An arginine stands on a helix of the target, a winged helix-turn-helix transcriptional regulator from Geodermatophilaceae, between a glutamate and a stretch rich in alanine. A helical minibinder of 79 residues lies against this surface. All structures and binding effects here are computed, and none is measured.

Target sequence: MARSTRWLDEDQEASWRSYRQMASRLEAHLARSLARDGGLSVPDFDVLTALTDAPERRLCLKDVAAGLLWSPSRLSHHLDRMQARDLVRRVPCPEGRGSDVETTERGVAAVTAAAPAHDAAVRDAFVDVISRKDLATLGRIAEAVLENLADAPDA

Starting binder: SAEAAIEMALVLYRRVLRAMEEYAEENGLEELSPRARRIFFRILRRLYRLAMEGRLERAGIDAATDRLLREHPAEIERR

Predicted starting complex, target first:
Amino acid sequence: MARSTRWLDEDQEASWRSYRQMASRLEAHLARSLARDGGLSVPDFDVLTALTDAPERRLCLKDVAAGLLWSPSRLSHHLDRMQARDLVRRVPCPEGRGSDVETTERGVAAVTAAAPAHDAAVRDAFVDVISRKDLATLGRIAEAVLENLADAPDA
Amino acid sequence: SAEAAIEMALVLYRRVLRAMEEYAEENGLEELSPRARRIFFRILRRLYRLAMEGRLERAGIDAATDRLLREHPAEIERR
């Protein structure tokens, strides 16, 4: 029974399962909504949001990949598809090695046009379903877990 | 449609870009601070929402932009 003494108890397992189901179903729901109403995939939206919030609307390719938890190669292929749609462009890195990514005017317009329906979907599916107090508690829980994960980056 | 929505947002963004350039020129700035940029992008999102709600047409874009800028003057002028 030594290994069995480390598994979750019934209440812990039920809570973990509910979280996992919620996360999966919410993610899929929001992705469908974004595609239908905004014409963007979730990676499109995440790249454009990150760049629009960045100084000069530009970020190093490595930083964008790290934020998405993607390999640089996967991001590079996705950026090629976005560039073909005139949403982003690659620009030379000022340091002379690698490249940066910046939004185009059309990229800013695309994420701007997608944001209202996406915000409404997030409110309808998640934010308005729970109390302000519970949402704040969830935020603290998320911060605690993220801090713990940051303390063990490669483990 | 997503394409029609993008075209409207593009028209609004170009108007907001002109406002950003005018603000920088009027204040002798080479570039806007990150805070000022975020305020202009907030104005863009509000303009788009008005258009989506049928409360903004092309003829009204300049007036609506000027009105929203007057609502934020102190916030834009801070760093």
């Amino acid at each position: 029974m030594a290994r069995s003494t480390r598994w979750l108890d019934e209440d812990q397992e039920a809570s973990w399962r509910s979280y996992r189901q919620m996360a999966s179903r919410l993610e899929a729901h929001l992705a469908r909504s974004l595609a239908r109403d905004g014409g963007l995939s979730v990676p499109d939206f995440d790249v454009l949001t990150a760049l629009t919030d960045a100084p000069e609307r530009r970020l190093c390719l490595k930083d964008v990949a790290a934020g998405l938890l993607w390999s640089p190669s996967r991001l590079s292929h996705h950026l090629d598809r976005m560039q073909a749609r005139d949403l982003v462009r690659r620009v030379p890195c000022p340091e002379g090695r690698g490249s940066d990514v910046e939004t185009t005017e059309r990229g800013v317009a695309a994420v701007t046009a997608a944001a209202p329906a996406h915000d409404a979907a997030v409110r309808d599916a998640f934010v308005d379903v729970i109390s302000r107090k519970d949402l704040a508690t969830l935020g603290r829980i998320a911060e605690a877990v993220l801090e713990n994960l940051a303390d063990a980056p490669d483990a | 449609s997503a394409e029609a929505a993008i075209e409207m947002a593009l028209v609004l963004y170009r108007r907001v870009l002109r406002a950003m350039e005018e603000y920088a020129e009027e204040n002798g700035l080479e570039e806007l601070s990150p805070r000022a940029r975020r305020i202009f992008f907030r104005i863009l999102r509000r303009l788009y929402r008005l258009a989506m709600e049928g409360r903004l047409e092309r003829a009204g874009i300049d007036a609506a932009t000027d009105r929203l800028l007057r609502e934020h003057p102190a916030e834009i002028e801070r760093r």

That arginine is Arg106. Each round makes a replacement in the template, the best binder so far, which changes only when a variant beats it. Contact partners belong to the target unless assigned to the binder.

In the binder's first helix, leucine 17 rests against the target's Glu105. Does changing leucine 17 to tyrosine hurt binding?

Result: Yes, predicted binding suffers badly. The variant finds no reliable placement, perhaps because the ring cannot fit where compact leucine does.

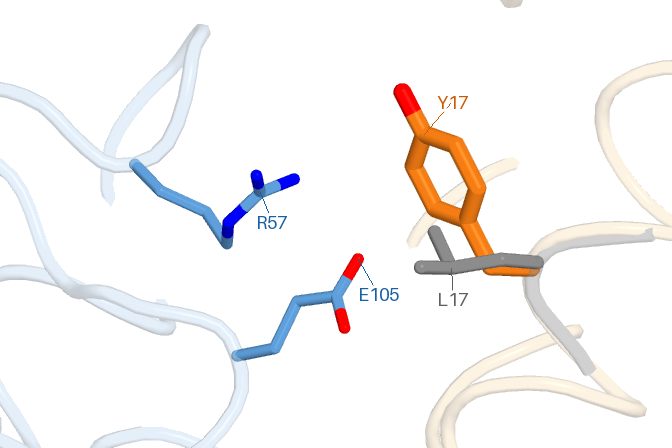
Leucine 17 to tyrosine, laid onto the template's pose, with the old side chain gray, the new one orange, and the target's Arg57 and Glu105 blue. Each close-up shows one of several predicted models, with close polar atoms joined by dashes; only those that persist from model to model count as bonds in the text.

Glutamate 3, early in that helix, forms a salt bridge with Arg106. Can we order glutamate 3 to histidine without worrying about binding?

Result: No, a steep drop is predicted. The pose becomes uncertain, plausibly because histidine offers the arginine no negative charge.

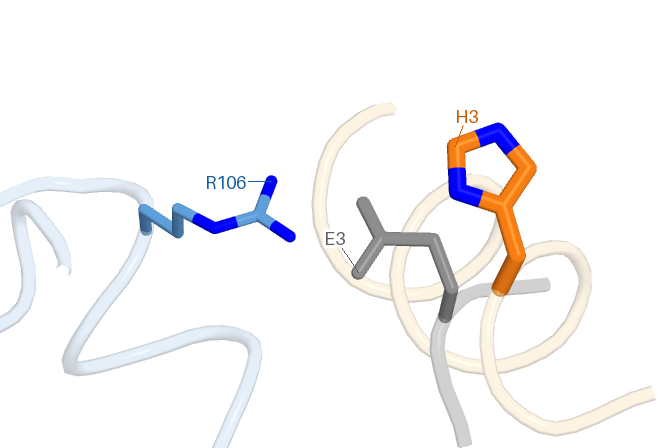
Glutamate 3 to histidine, laid onto the template's pose near Arg106.

One turn along, isoleucine 6 lies against Arg106 and Ala110. Isoleucine 6 to glutamate: keep or toss?

Result: Toss; modelled binding is far worse, with no dependable pose. Despite the nearby arginine, this spot probably needs a nonpolar side chain.

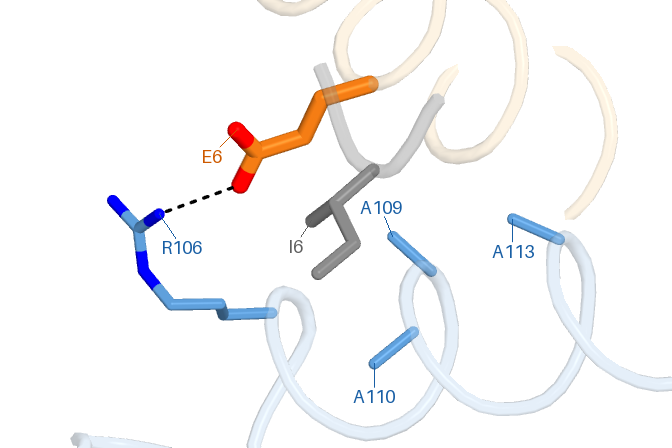
Isoleucine 6 to glutamate, with Arg106, Ala109, Ala110 and Ala113.

Alanine 9, also in the first helix, nestles against Ala109 and Thr112. Is alanine 9 to leucine expected to increase affinity?

Result: No, a large decrease is expected. The binder no longer docks convincingly, suggesting that the helices sit too close here for leucine.

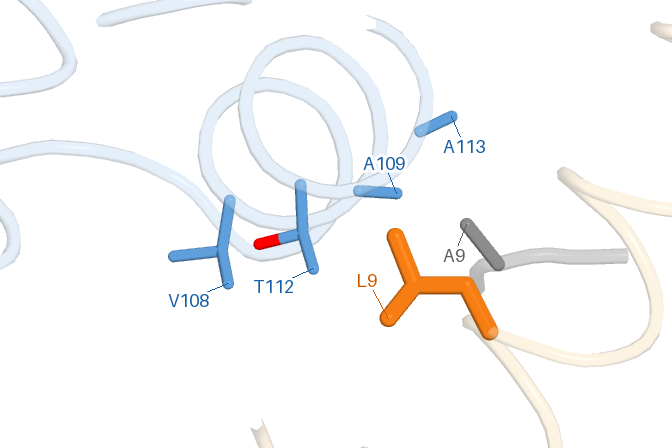
Alanine 9 to leucine, with Val108, Ala109, Thr112 and Ala113.

Methionine 20, farther along the helix, has no lasting contact with the target. Can changing methionine 20 to glutamate beat the template?

Result: Yes, predicted binding improves greatly, and this becomes the template. The glutamate only grazes Arg57, but the binder's Pro34 now meets Pro55 and its Phe41 reaches Val108. Attraction to the positive arginine may help seat the binder.

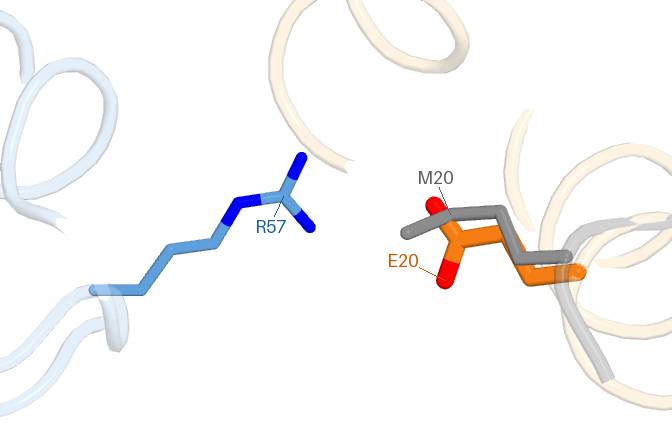
Methionine 20 to glutamate, beside Arg57.

In the second helix, tyrosine 48 covers Thr112, Ala113 and Pro116. With tyrosine 48 to phenylalanine, is affinity gained or lost?

Result: Neither; computed affinity is about the same, so tyrosine stays. Phenylalanine covers the same residues, suggesting that the hydroxyl is dispensable.

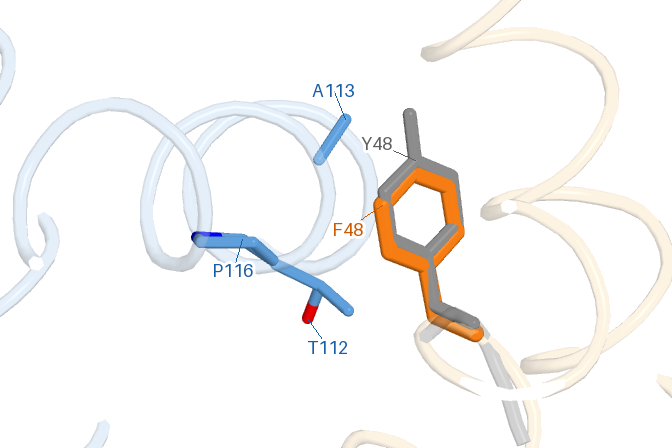
Tyrosine 48 to phenylalanine, with Thr112, Ala113 and Pro116.

The template's glutamate 20 just brushes Arg57. Does glutamate 20 to serine hurt binding?

Result: Yes, severely, in the prediction. Serine makes no persistent contact. The binder's Leu17 leaves Glu105 and its Pro34 leaves Pro55, although its Arg37 now touches Pro55. With methionine and serine both inferior, negative charge seems to matter here.

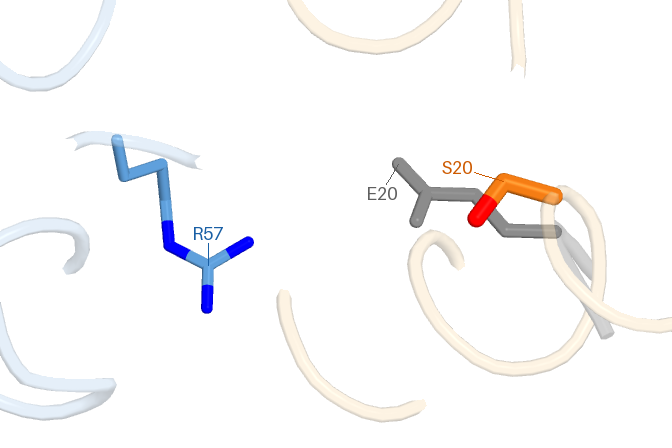
Glutamate 20 to serine, beside Arg57.

Leucine 10, midway along the first helix, presses on Glu105 and Ala109. Is leucine 10 to serine safe to order?

Result: No, binding is predicted to drop. Serine scarcely reaches Ala109, and a new salt bridge from the binder's Arg45 to Asp119 apparently cannot repay the lost nonpolar packing.

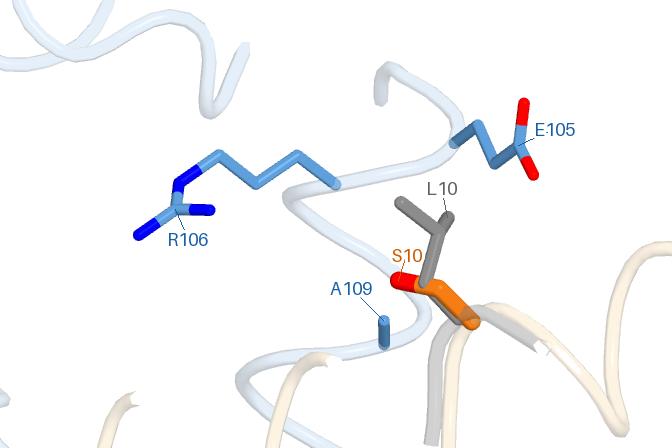
Leucine 10 to serine, with Glu105, Arg106 and Ala109.

Leucine 17 still leans on Glu105. Should we keep or toss leucine 17 to methionine?

Result: Toss; predicted binding is much weaker. Methionine lies against Arg57 instead, and the binder's Tyr13 loses its hydrogen bond to that arginine. Leucine's branched shape may fit without disturbing its neighbors.

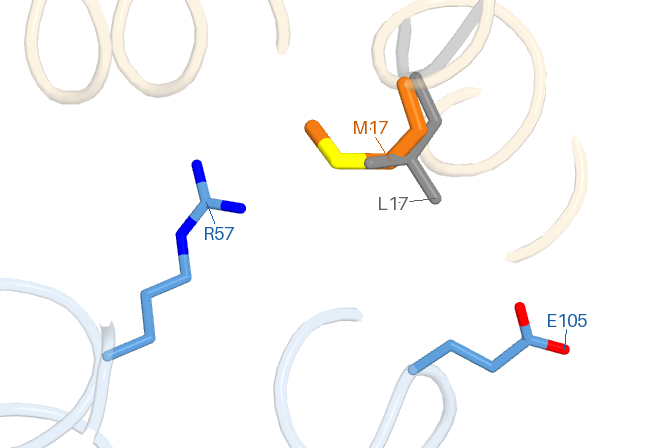
Leucine 17 to methionine, with Arg57 and Glu105.

Tyrosine 48 spreads its ring over Thr112, Ala113 and Pro116. Should tyrosine 48 to glutamate raise affinity?

Result: No, a sharp fall is expected, and no trustworthy pose emerges. This largely nonpolar patch probably suits a ring much better than a charge.

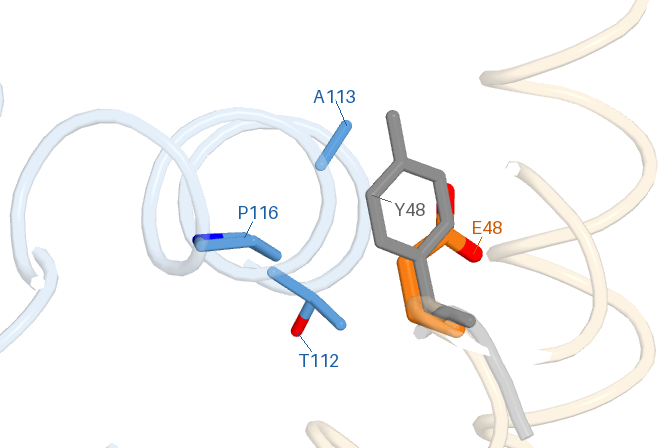
Tyrosine 48 to glutamate, with Thr112, Ala113 and Pro116.

Arginine 45, in the second helix, has no stable partner on the target. Can the arginine 45 to phenylalanine variant out-bind the template?

Result: No, it is predicted to fall far short. The ring does reach Thr112, so the contacts leave the loss unexplained.

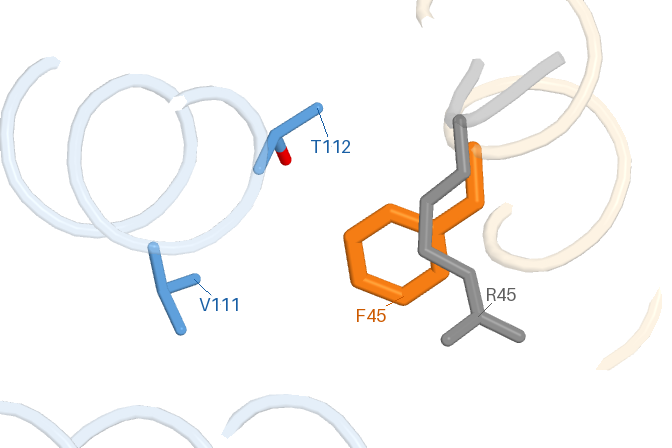
Arginine 45 to phenylalanine, with Val111 and Thr112.

Glutamate 3 pairs with Arg106. Does glutamate 3 to phenylalanine gain or lose affinity?

Result: It loses heavily in the model, with no settled pose. Aromatic rings can stack on arginine, but as with histidine, a ring seems a poor substitute for the acid.

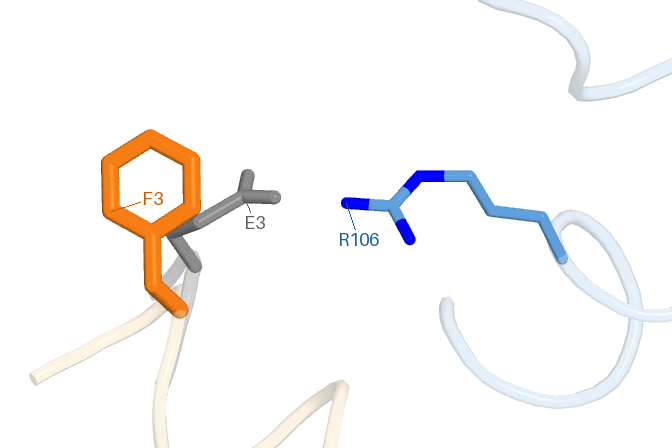
Glutamate 3 to phenylalanine, near Arg106.

Tyrosine 13, in the first helix, hydrogen-bonds to Arg57 and lies across Glu105 and Val108. Does tyrosine 13 to serine harm binding?

Result: Yes, the predicted harm is large, and the binder's placement becomes doubtful. Serine keeps a hydroxyl but presumably lacks the reach to link the target's loop and helix.

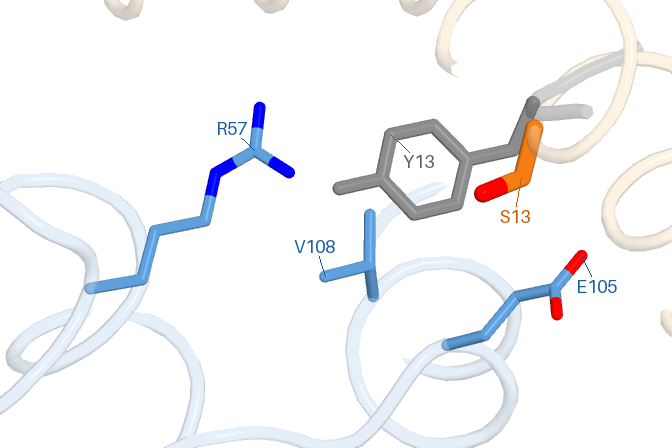
Tyrosine 13 to serine, with Arg57, Glu105 and Val108.

Isoleucine 6 touches Arg106 and Ala110. Can we order isoleucine 6 to phenylalanine without risking binding?

Result: No, binding is expected to fall steeply. The ring keeps those partners and adds Ala109, while the binder's Glu3 loses its bridge to Arg106. Phenylalanine may simply be too bulky.

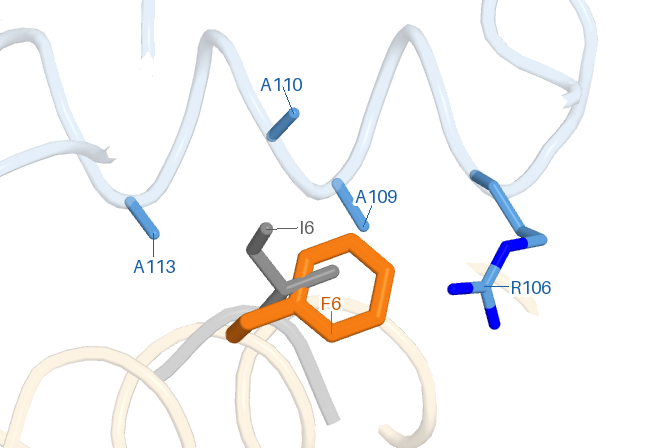
Isoleucine 6 to phenylalanine, with Arg106, Ala109, Ala110 and Ala113.

Methionine 52, late in the second helix, rests on Pro116. Methionine 52 to leucine: keep or toss?

Result: Either; predicted binding hardly moves, and the template retains methionine. Leucine also meets Pro116, apparently supplying equivalent nonpolar surface.

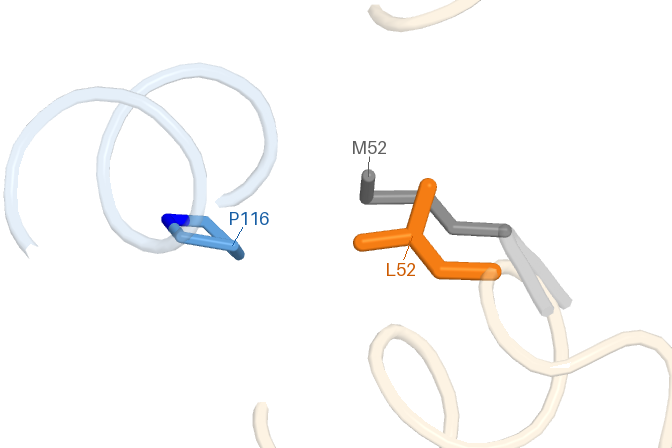
Methionine 52 to leucine, beside Pro116.

Alanine 9 tucks against Ala109 and Thr112. Is alanine 9 to tyrosine expected to strengthen binding?

Result: No, much weaker binding is expected, with no credible pose. Like leucine, tyrosine probably props the helices apart.

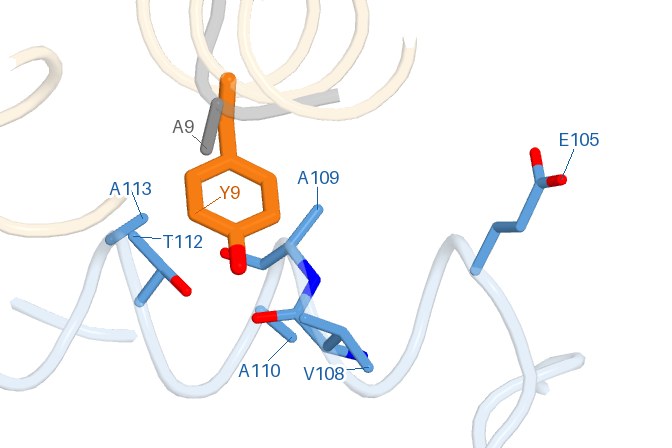
Alanine 9 to tyrosine, laid onto the template's pose by Glu105, Val108, Ala109, Ala110, Thr112 and Ala113.

Alanine 2, at the tip of the first helix, touches Gly38. Can alanine 2 to valine outdo the template?

Result: Yes, predicted binding improves, and the variant becomes the template. Valine contacts both Gly38 and Gly39. Glycines leave the backbone exposed, which likely gives the larger side chain room to pack.

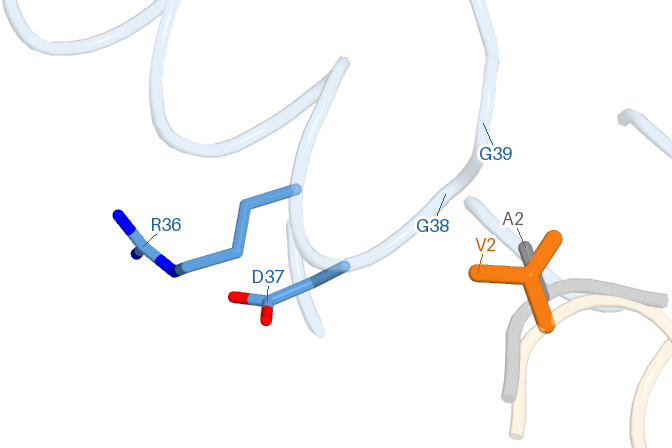
Alanine 2 to valine, with Arg36, Asp37, Gly38 and Gly39.

Isoleucine 6 still sits against Arg106 and Ala110. With isoleucine 6 to valine, does affinity rise or fall?

Result: Neither; modelled affinity holds, and isoleucine stays. Valine touches Arg106, Ala109 and Ala110, and the binder's Glu3 loses its salt bridge. Phenylalanine produces the same contact changes, so size, more than the broken bridge, probably explains that variant's decline.

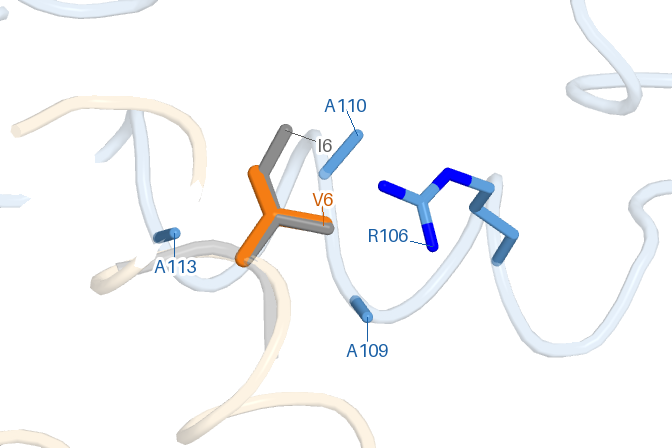
Isoleucine 6 to valine, with Arg106, Ala109, Ala110 and Ala113.

Arginine 49, in the second helix, lies on Pro116 and forms a salt bridge with Asp119. Does arginine 49 to methionine hurt binding?

Result: No, predicted binding is essentially unchanged, and arginine remains. Methionine keeps the Pro116 contact without the bridge, suggesting that this charge pair adds little.

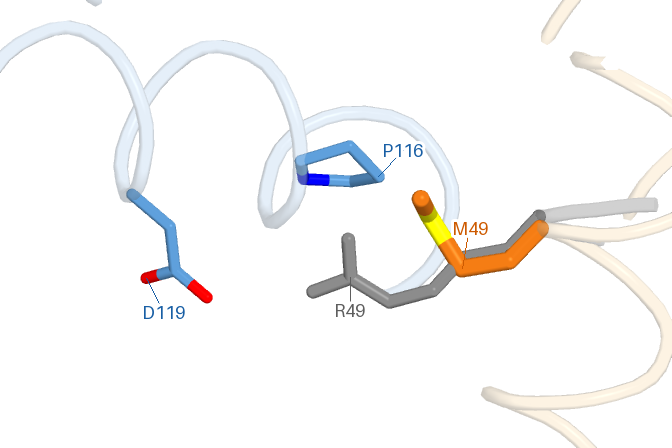
Arginine 49 to methionine, with Pro116 and Asp119.

The best design carries methionine 20 to glutamate and alanine 2 to valine. It is predicted to bind far better than the start, with a confidently modelled interface.

Final binder: SVEAAIEMALVLYRRVLRAEEEYAEENGLEELSPRARRIFFRILRRLYRLAMEGRLERAGIDAATDRLLREHPAEIERR

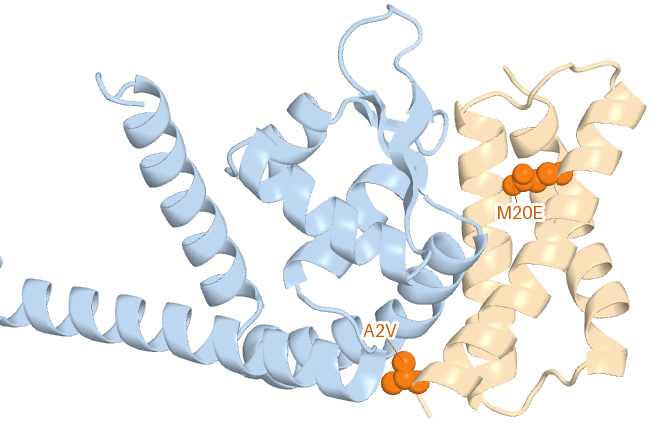
The final complex, with the target pale blue, the binder pale orange and the side chains that differ from the start as orange spheres.

What, then, does this target want? Along the binder's first helix, the predictions favor close fit: valine at 2 against the glycines, isoleucine or valine at 6, little alanine at 9, leucine at 10 and 17, and tyrosine at 13 between Arg57 and the target's helix. They favor glutamate at 3 near Arg106, though its salt bridge is not indispensable, and at 20 near Arg57, though it makes no firm contact in the final model.

On the second helix, they favor an aromatic ring at 48 over Thr112, Ala113 and Pro116, while accepting methionine or leucine at 52 and arginine or methionine at 49. They argue against extra bulk at 6 and 9, rings at 3, 17 and 45, methionine at 17, negative charge at 6 and 48, and shrinking 10, 13 or 20 to serine.